# Fitting an antibody to the charged face of a DUF211 protein

A surface crowded with aspartate and glutamate poses a chemical problem: its carboxylates are well solvated, and a binder that covers them must replace the water it displaces. This site, on a DUF211 domain-containing protein from Thermoprotei, also mixes arginines in among the acids. All structures and effects described here came from calculation, with no experimental measurement.

Target sequence: MESQDSSKIAIRKVILDALKPRDLDLRELSSRICSLDGVNEVEIEVREVDAKTETIKIIVKGEDICYDEVQEELSELGVAVRSLDGIVVFKRSES

Starting antibody Fv, numbered sequentially along each chain: VH: QVQLQQSGAELVKPGASVKLSCKASGYTFTTGPFYWVKQRPGQGLEWIGEIRTARGRTNFNEKFKSKATLTVDKSSSTAYMQLSSLTSEDSAVYYCTRREVQPYWGQGTLVTVSA VL: DIQMTQSPASLSVSVGETVTITCRASENVLKFAAWYQQKQGKSPQLLVYAASKLADGVPSRFSGSGSGTQYSLKINSLQSEDFGSYYCQHTGHAPYTFGGGTKLEIK

Here is the predicted structure of the unmutated complex.
Amino acid sequence: MESQDSSKIAIRKVILDALKPRDLDLRELSSRICSLDGVNEVEIEVREVDAKTETIKIIVKGEDICYDEVQEELSELGVAVRSLDGIVVFKRSES
Amino acid sequence: QVQLQQSGAELVKPGASVKLSCKASGYTFTTGPFYWVKQRPGQGLEWIGEIRTARGRTNFNEKFKSKATLTVDKSSSTAYMQLSSLTSEDSAVYYCTRREVQPYWGQGTLVTVSA
Amino acid sequence: DIQMTQSPASLSVSVGETVTITCRASENVLKFAAWYQQKQGKSPQLLVYAASKLADGVPSRFSGSGSGTQYSLKINSLQSEDFGSYYCQHTGHAPYTFGGGTKLEIK
Repeated sequence: MESQDSSKIAIRKVILDALKPRDLDLRELSSRICSLDGVNEVEIEVREVDAKTETIKIIVKGEDICYDEVQEELSELGVAVRSLDGIVVFKRSES
Repeated sequence: QVQLQQSGAELVKPGASVKLSCKASGYTFTTGPFYWVKQRPGQGLEWIGEIRTARGRTNFNEKFKSKATLTVDKSSSTAYMQLSSLTSEDSAVYYCTRREVQPYWGQGTLVTVSA
Repeated sequence: DIQMTQSPASLSVSVGETVTITCRASENVLKFAAWYQQKQGKSPQLLVYAASKLADGVPSRFSGSGSGTQYSLKINSLQSEDFGSYYCQHTGHAPYTFGGGTKLEIK
């Protein structure tokens, strides 16, 4: 009769542990991810720095995040996601 | 490796529509966005628009918003562009490409609009 | 929409010379700029992305630079296979417009 849930589940937040190239500017990275539809805010914290890479925590917030699109943009920038460390989803009405 | 195979040349009449295809293979990049580029003979490149494969979201150059319709079939990794109400200004080679760290370009599809 | 103003439109040079092509964006593109080579009858090929990073397989005689609104492609010690057309593109946010192109011809 009615399919209740596939279009009603939205991701509001993801928390990623990732490695970025040392020469990738955080302003460039955050701006690129924040330009995705459904993303309203990107927070990035540098955790550890070595010779070629930096370990970062990425927090992406929005009203309807497409995780696959976030992963594709990160991959285009040379950012390797090591783990999805957190996620917030919600069930919304169709309005 | 990754390849983008575009549909063959088209000879069409003014006022008609045409649907071009671009099939991605090589598997690593089946979910990334496709975008389309126009090049008239002897002219430069014009970005038409893009479609993201996850949800079918599109962005267009405003010049092409009423001319082009983009769709994607995720299961076959194939992108489509329909061009409507064709005129001689639409005669061009049309390329598909994917926005990746290493973008891959299709071979181009020649569209000729002739009475 | 961001406009990319590319210069020169054409350039006649000899093998072995050094060439610089420039592109000015109408607003800051945060180093989201790419350069492409297109040989006659062929699809464009990426040379540089993120303003300064060489694509795989691109010879080191090519280099990109720039930030903000000003971007350049430099070709050191030109080879015969380098003649063709070159395009800049901003890649920050849609629409991802191209520059008008530079035709590089042998003198």

At the start, heavy-chain Arg52, Arg55 and Arg99 formed salt bridges with target acids, while heavy-chain Glu100 lay close to target Glu72 and Glu76. The light chain met the target helix carrying Glu28 and Arg32.

## The loops around target Asp37 and Glu28

The first variant combined heavy-chain Arg57Ala and Val101Gln with light-chain Gly92His. The predicted effect was positive, and all three edits were kept. In CDR-L3, where glycine had offered no side chain, His92 lay against target Glu28 and hydrogen-bonded to it. In CDR-H2, Ala57 gave up a hydrogen bond to the backbone of target Asp37, but heavy-chain Arg55 took it over. Gln101 in CDR-H3, like the valine, only grazed the target. The histidine plausibly helped, though its share was not isolated.

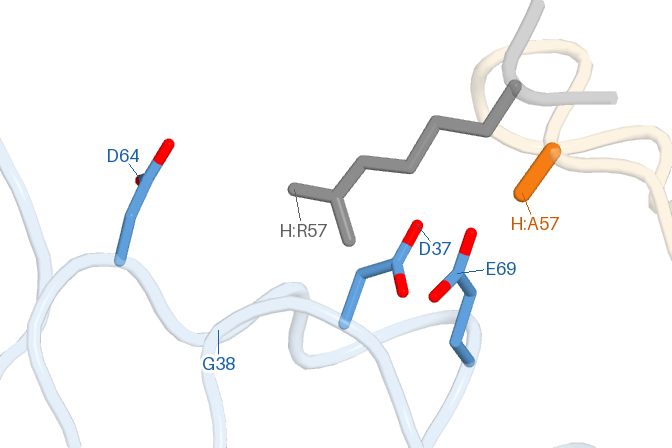
Heavy-chain Arg57Ala near target Asp37, Asp64 and Glu69, with the old side chain gray, the new one orange and target residues blue. Only one of the repeated predictions is pictured each time, with dashes for its possible hydrogen bonds; the text goes by what most predictions agree on, which may be fewer bonds.

Light-chain Phe32Asp, in CDR-L1, was strongly disfavored by the calculation relative to the best design so far. The ring had rested on target Leu24, Glu28 and Leu77, and the variant could not be placed reliably. Aspartate probably suited neither the nonpolar leucines nor the negative glutamate.

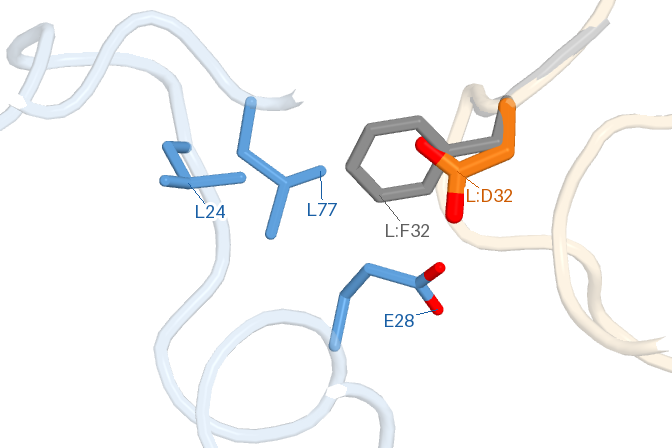
Light-chain Phe32Asp laid onto the earlier pose, beside target Leu24, Glu28 and Leu77.

Light-chain Phe32Gly with light-chain Tyr96Leu was more likely to bind, by the model, and both edits were carried forward. Gly32 merely brushed target Glu28, and position 96 in CDR-L3 made no lasting contact before or after. Elsewhere, heavy-chain Glu100 gained a salt bridge to target Arg32, although close to target Glu76, and heavy-chain Thr31 lost its packing against target Glu72. The ring was therefore dispensable in this setting, suggesting that aspartate's problem had been the added acid.

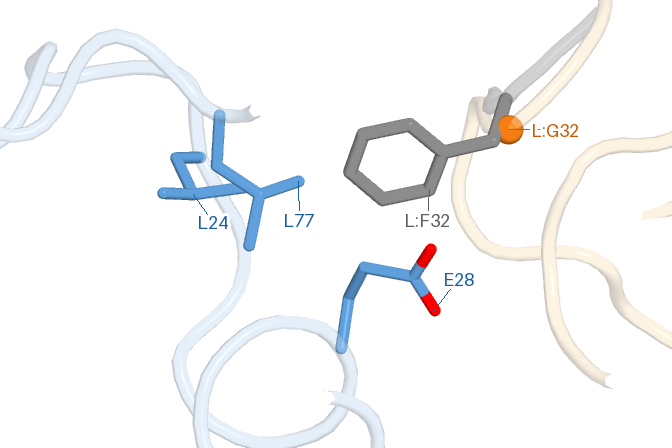
Light-chain Phe32Gly with target Leu24, Glu28 and Leu77.

## The heavy-chain loops along the acidic stretch, and CDR-L3

For heavy-chain Arg55Gln and Arg99Phe together, the predicted effect was strongly negative. Arg55 in CDR-H2 had paired with target Asp64, hydrogen-bonded to the target backbone at Asp37 and Asp64, and leaned on target Cys66. Arg99 in CDR-H3 had bridged target Glu73 and Glu76. No dependable pose emerged, probably because neutral side chains cannot balance those acids.

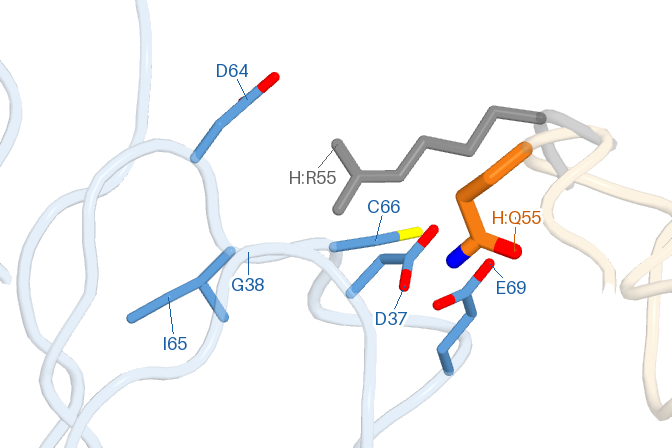
Heavy-chain Arg55Gln laid onto the earlier pose, near target Asp37, Asp64 and Cys66.

Heavy-chain Pro33Ala and Gln101Ile, with light-chain His92Leu, made the design far less likely to bind, by the model. Pro33 in CDR-H1 had hardly met the target, but in the best design so far Gln101 hydrogen-bonded with target Glu76, and His92 with target Glu28. Hydrocarbon side chains cannot make such bonds, which may explain why the variant's placement was uncertain.

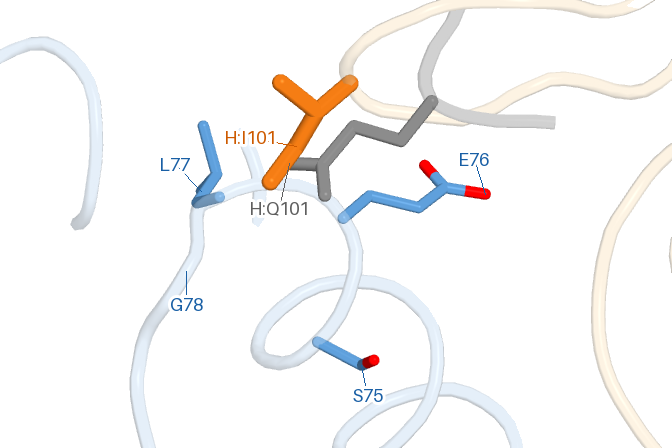
Heavy-chain Gln101Ile beside target Ser75, Glu76, Leu77 and Gly78.

Another variant joined heavy-chain Gly32Ala to light-chain Thr91Val and His92Tyr. The calculation strongly disfavored it. Ala32 in CDR-H1 lost glycine's backbone hydrogen bond to target Glu72, whereas Val91 in CDR-L3 kept its backbone bond to target Arg32. Tyr92 still touched target Glu28 but made no hydrogen bond, and heavy-chain Glu100 lost its salt bridge. Packing alone apparently could not replace these polar links.

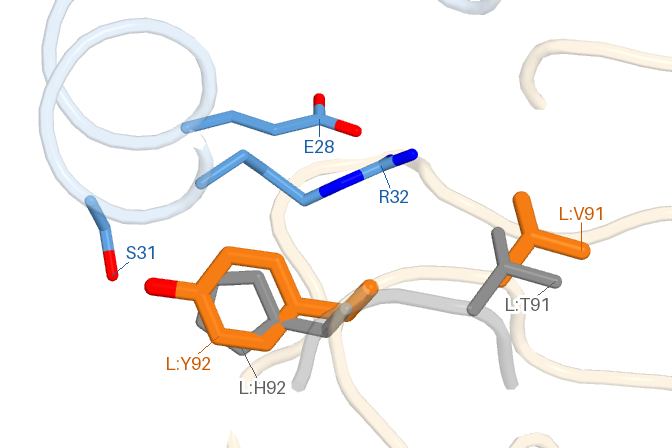
Light-chain His92Tyr and Thr91Val with target Glu28, Ser31 and Arg32.

Heavy-chain Phe29Ser, alone in CDR-H1, had a negative predicted effect. Phenylalanine had made no stable contact, while serine hydrogen-bonded to target Glu72, and heavy-chain Thr31 settled against target Asp68. However, salt bridges disappeared from heavy-chain Arg52, Arg99 and Glu100 to target Glu72, Glu73 and Arg32, respectively. The local gain seems to have cost more elsewhere.

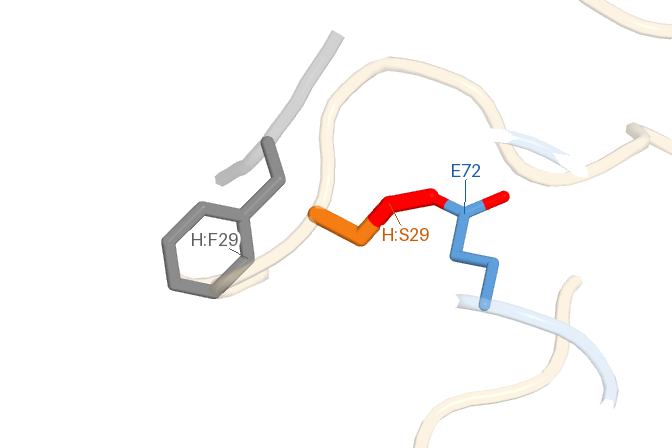
Heavy-chain Phe29Ser and target Glu72.

The heavy-chain pair Arg52Phe and Arg99Tyr was heavily disfavored by the calculation. Arg52 in CDR-H2 had lain across target Leu36 and Glu69 while pairing with target Glu72 and Glu73, and Arg99 had paired with target Glu73 and Glu76. Aromatic rings offer bulk without countercharge, a likely reason that no convincing complex was found.

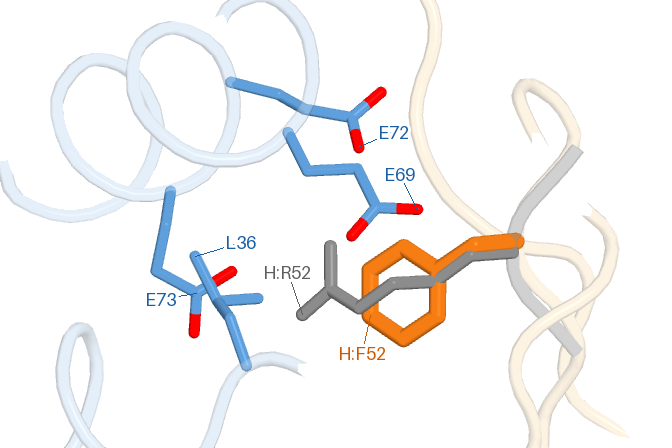
Heavy-chain Arg52Phe laid onto the earlier pose, with target Leu36, Glu69, Glu72 and Glu73.

## The tip of CDR-H2 and the light-chain loops

With heavy-chain Ala54Leu and light-chain Gly32Glu, the design was much less likely to bind, by the model. Ala54 had only skimmed target Cys66 and Glu69, as Gly32 had target Glu28. The variant's pose was unresolved, but an acid at light-chain position 32 may again have been repelled by that glutamate. Leucine's contribution could not be separated.

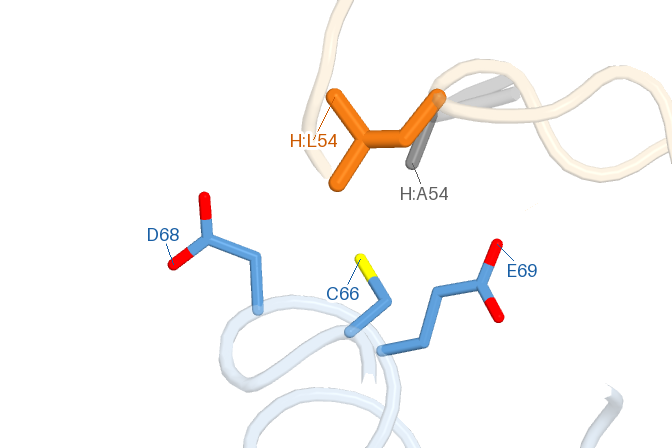
Heavy-chain Ala54Leu near target Cys66, Asp68 and Glu69.

Heavy-chain Arg55Asp came with light-chain Lys53Phe, and the predicted effect was sharply negative. Lys53 in CDR-L2 had made only glancing contact with target Pro21 and Asp23, whereas Arg55 had formed a salt bridge with target Asp64. Reversing that charge presumably turned attraction into repulsion, although the variant gave no trustworthy structure to inspect.

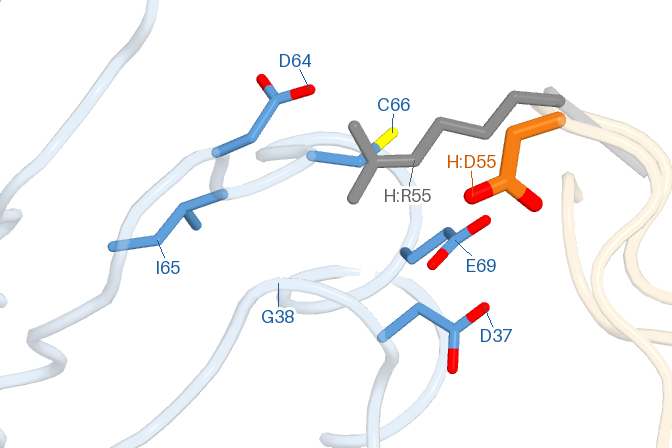
Heavy-chain Arg55Asp laid onto the earlier pose, near target Asp37, Asp64 and Cys66.

Heavy-chain Ala54Val plus light-chain His92Ala was strongly disfavored by the calculation. Valine added packing against target Cys66, Asp68 and Glu69, but alanine gave up histidine's hold on target Glu28, and heavy-chain Gln101 no longer rested on target Glu76. Nonpolar contact with a largely acidic patch was probably poor compensation.

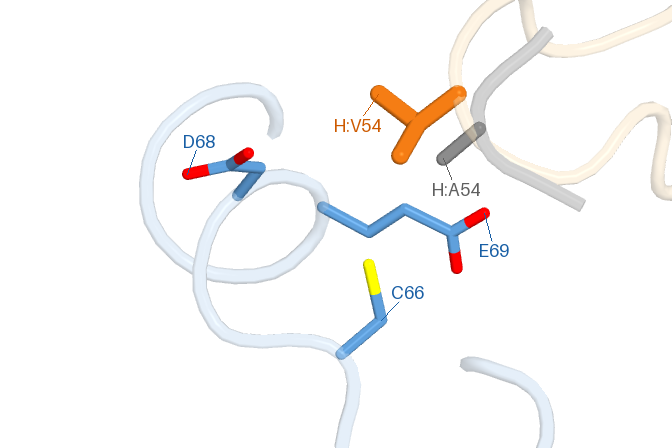
Heavy-chain Ala54Val with target Cys66, Asp68 and Glu69.

## Around target Arg32 and Glu76, and the CDR-H1 edge

Heavy-chain Glu100Thr and light-chain Ala33Val were tried together. The calculation favored them, and both joined the best design so far. Glu100 in CDR-H3 had paired with target Arg32 at the price of sitting near target Glu76. Threonine removed both attraction and repulsion, while Val33 in CDR-L1, like the alanine, made no persistent contact.

Light-chain His92 gained a backbone hydrogen bond to target Arg32, and light-chain His93 settled onto target Ser31 and Arg32. These gains and the relieved repulsion may have outweighed further losses: heavy-chain Arg52's packing against target Leu36 and heavy-chain Arg99's bridge to target Glu73.

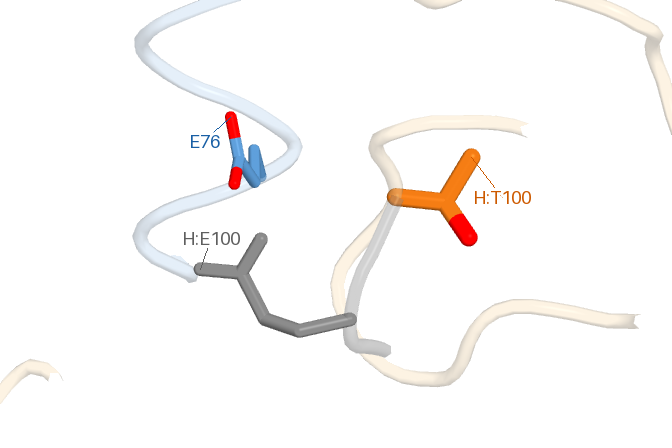
Heavy-chain Glu100Thr beside target Glu76, with the old binder laid onto the new pose.

Heavy-chain Phe29His and Arg52Lys, with light-chain Thr91Ser, had a large negative predicted effect. Phe29 had lacked regular contact, Thr91 had bonded to target Arg32 through its backbone, and Arg52 had bridged target Glu72 and Glu73. Lysine keeps the charge but lacks arginine's broad array of hydrogen-bond donors. That may have mattered, but three edits and no reliable pose left the cause open.

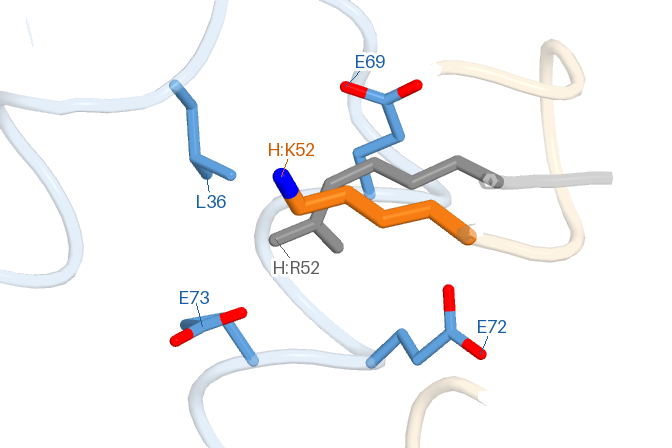
Heavy-chain Arg52Lys with target Leu36, Glu69, Glu72 and Glu73.

Heavy-chain Phe29Ser was then tried on the updated design. This time it was more likely to bind, by the model, and was kept. Neither residue held a steady contact with the target, so the contacts did not explain the gain. The same edit had fared oppositely in two closely related backgrounds.

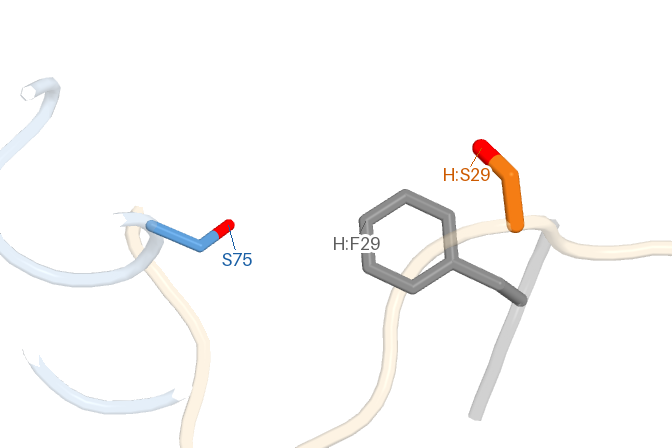
Heavy-chain Phe29Ser and target Ser75.

Light-chain Leu30Tyr and His92Arg together were strongly disfavored by the calculation. Leu30 in CDR-L1 had covered target Asp25, Arg27 and Glu28, while tyrosine retained only Glu28. Arg92 formed a salt bridge with that glutamate, but light-chain His93 lost its hydrogen bond to target Ser31 and its packing against target Ser31 and Arg32. Matching a charge apparently did not repay the poorer fit around it.

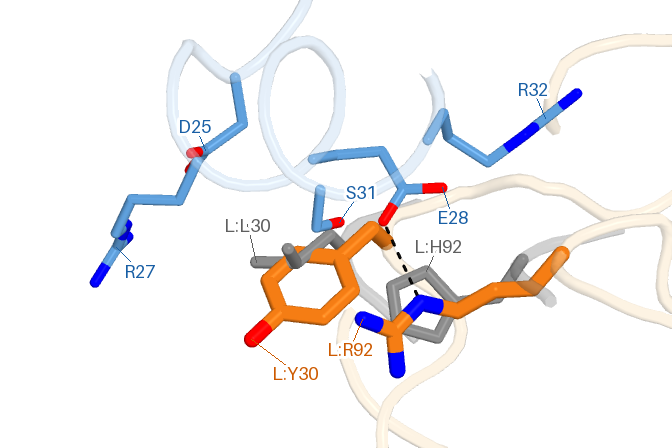
Light-chain His92Arg and Leu30Tyr with target Asp25, Arg27, Glu28, Ser31 and Arg32.

## The whole interface

The overall best design carried heavy-chain Phe29Ser, Arg57Ala, Glu100Thr and Val101Gln, with light-chain Phe32Gly, Ala33Val, Gly92His and Tyr96Leu. By the model, it was far more likely to bind than the starting antibody, and its interface was predicted with confidence.

Its sequence: VH: QVQLQQSGAELVKPGASVKLSCKASGYTSTTGPFYWVKQRPGQGLEWIGEIRTARGATNFNEKFKSKATLTVDKSSSTAYMQLSSLTSEDSAVYYCTRRTQQPYWGQGTLVTVSA VL: DIQMTQSPASLSVSVGETVTITCRASENVLKGVAWYQQKQGKSPQLLVYAASKLADGVPSRFSGSGSGTQYSLKINSLQSEDFGSYYCQHTHHAPLTFGGGTKLEIK

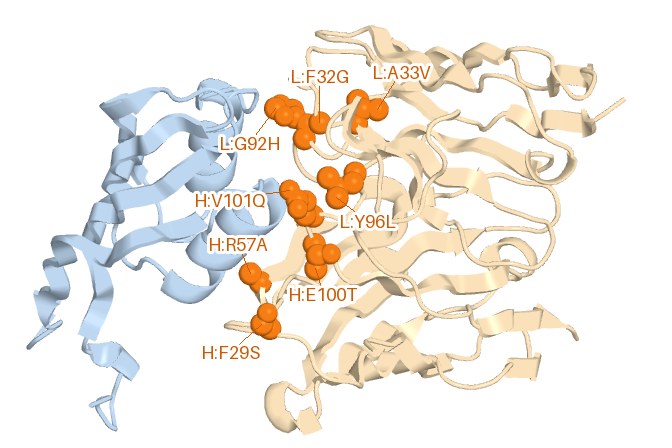
The final complex, with the target pale blue, the binder pale orange and side chains that differ from the start as orange spheres.

Against the target's acids, the predictions favored arginine at heavy-chain positions 52, 55 and 99. The first paired with target Glu72 and Glu73, the second with Asp64 and the third with Glu76, where polar heavy-chain Gln101 also packed. Light-chain Lys53 added a salt bridge to target Asp23.

Along the target's other helix, they favored close fit and hydrogen bonding: light-chain Leu30 over target Asp25, Arg27 and Glu28, light-chain His92 and His93 at target Glu28 and Ser31, and the CDR-L3 backbone at target Arg32. Glycine suited light-chain position 32, and neutral threonine suited heavy-chain position 100.

The predictions argued against acids at light-chain position 32, larger nonpolar residues at heavy-chain position 54, and replacing the three arginines or light-chain His92. Most of those edits were tried in combination, so each individual preference remains an inference.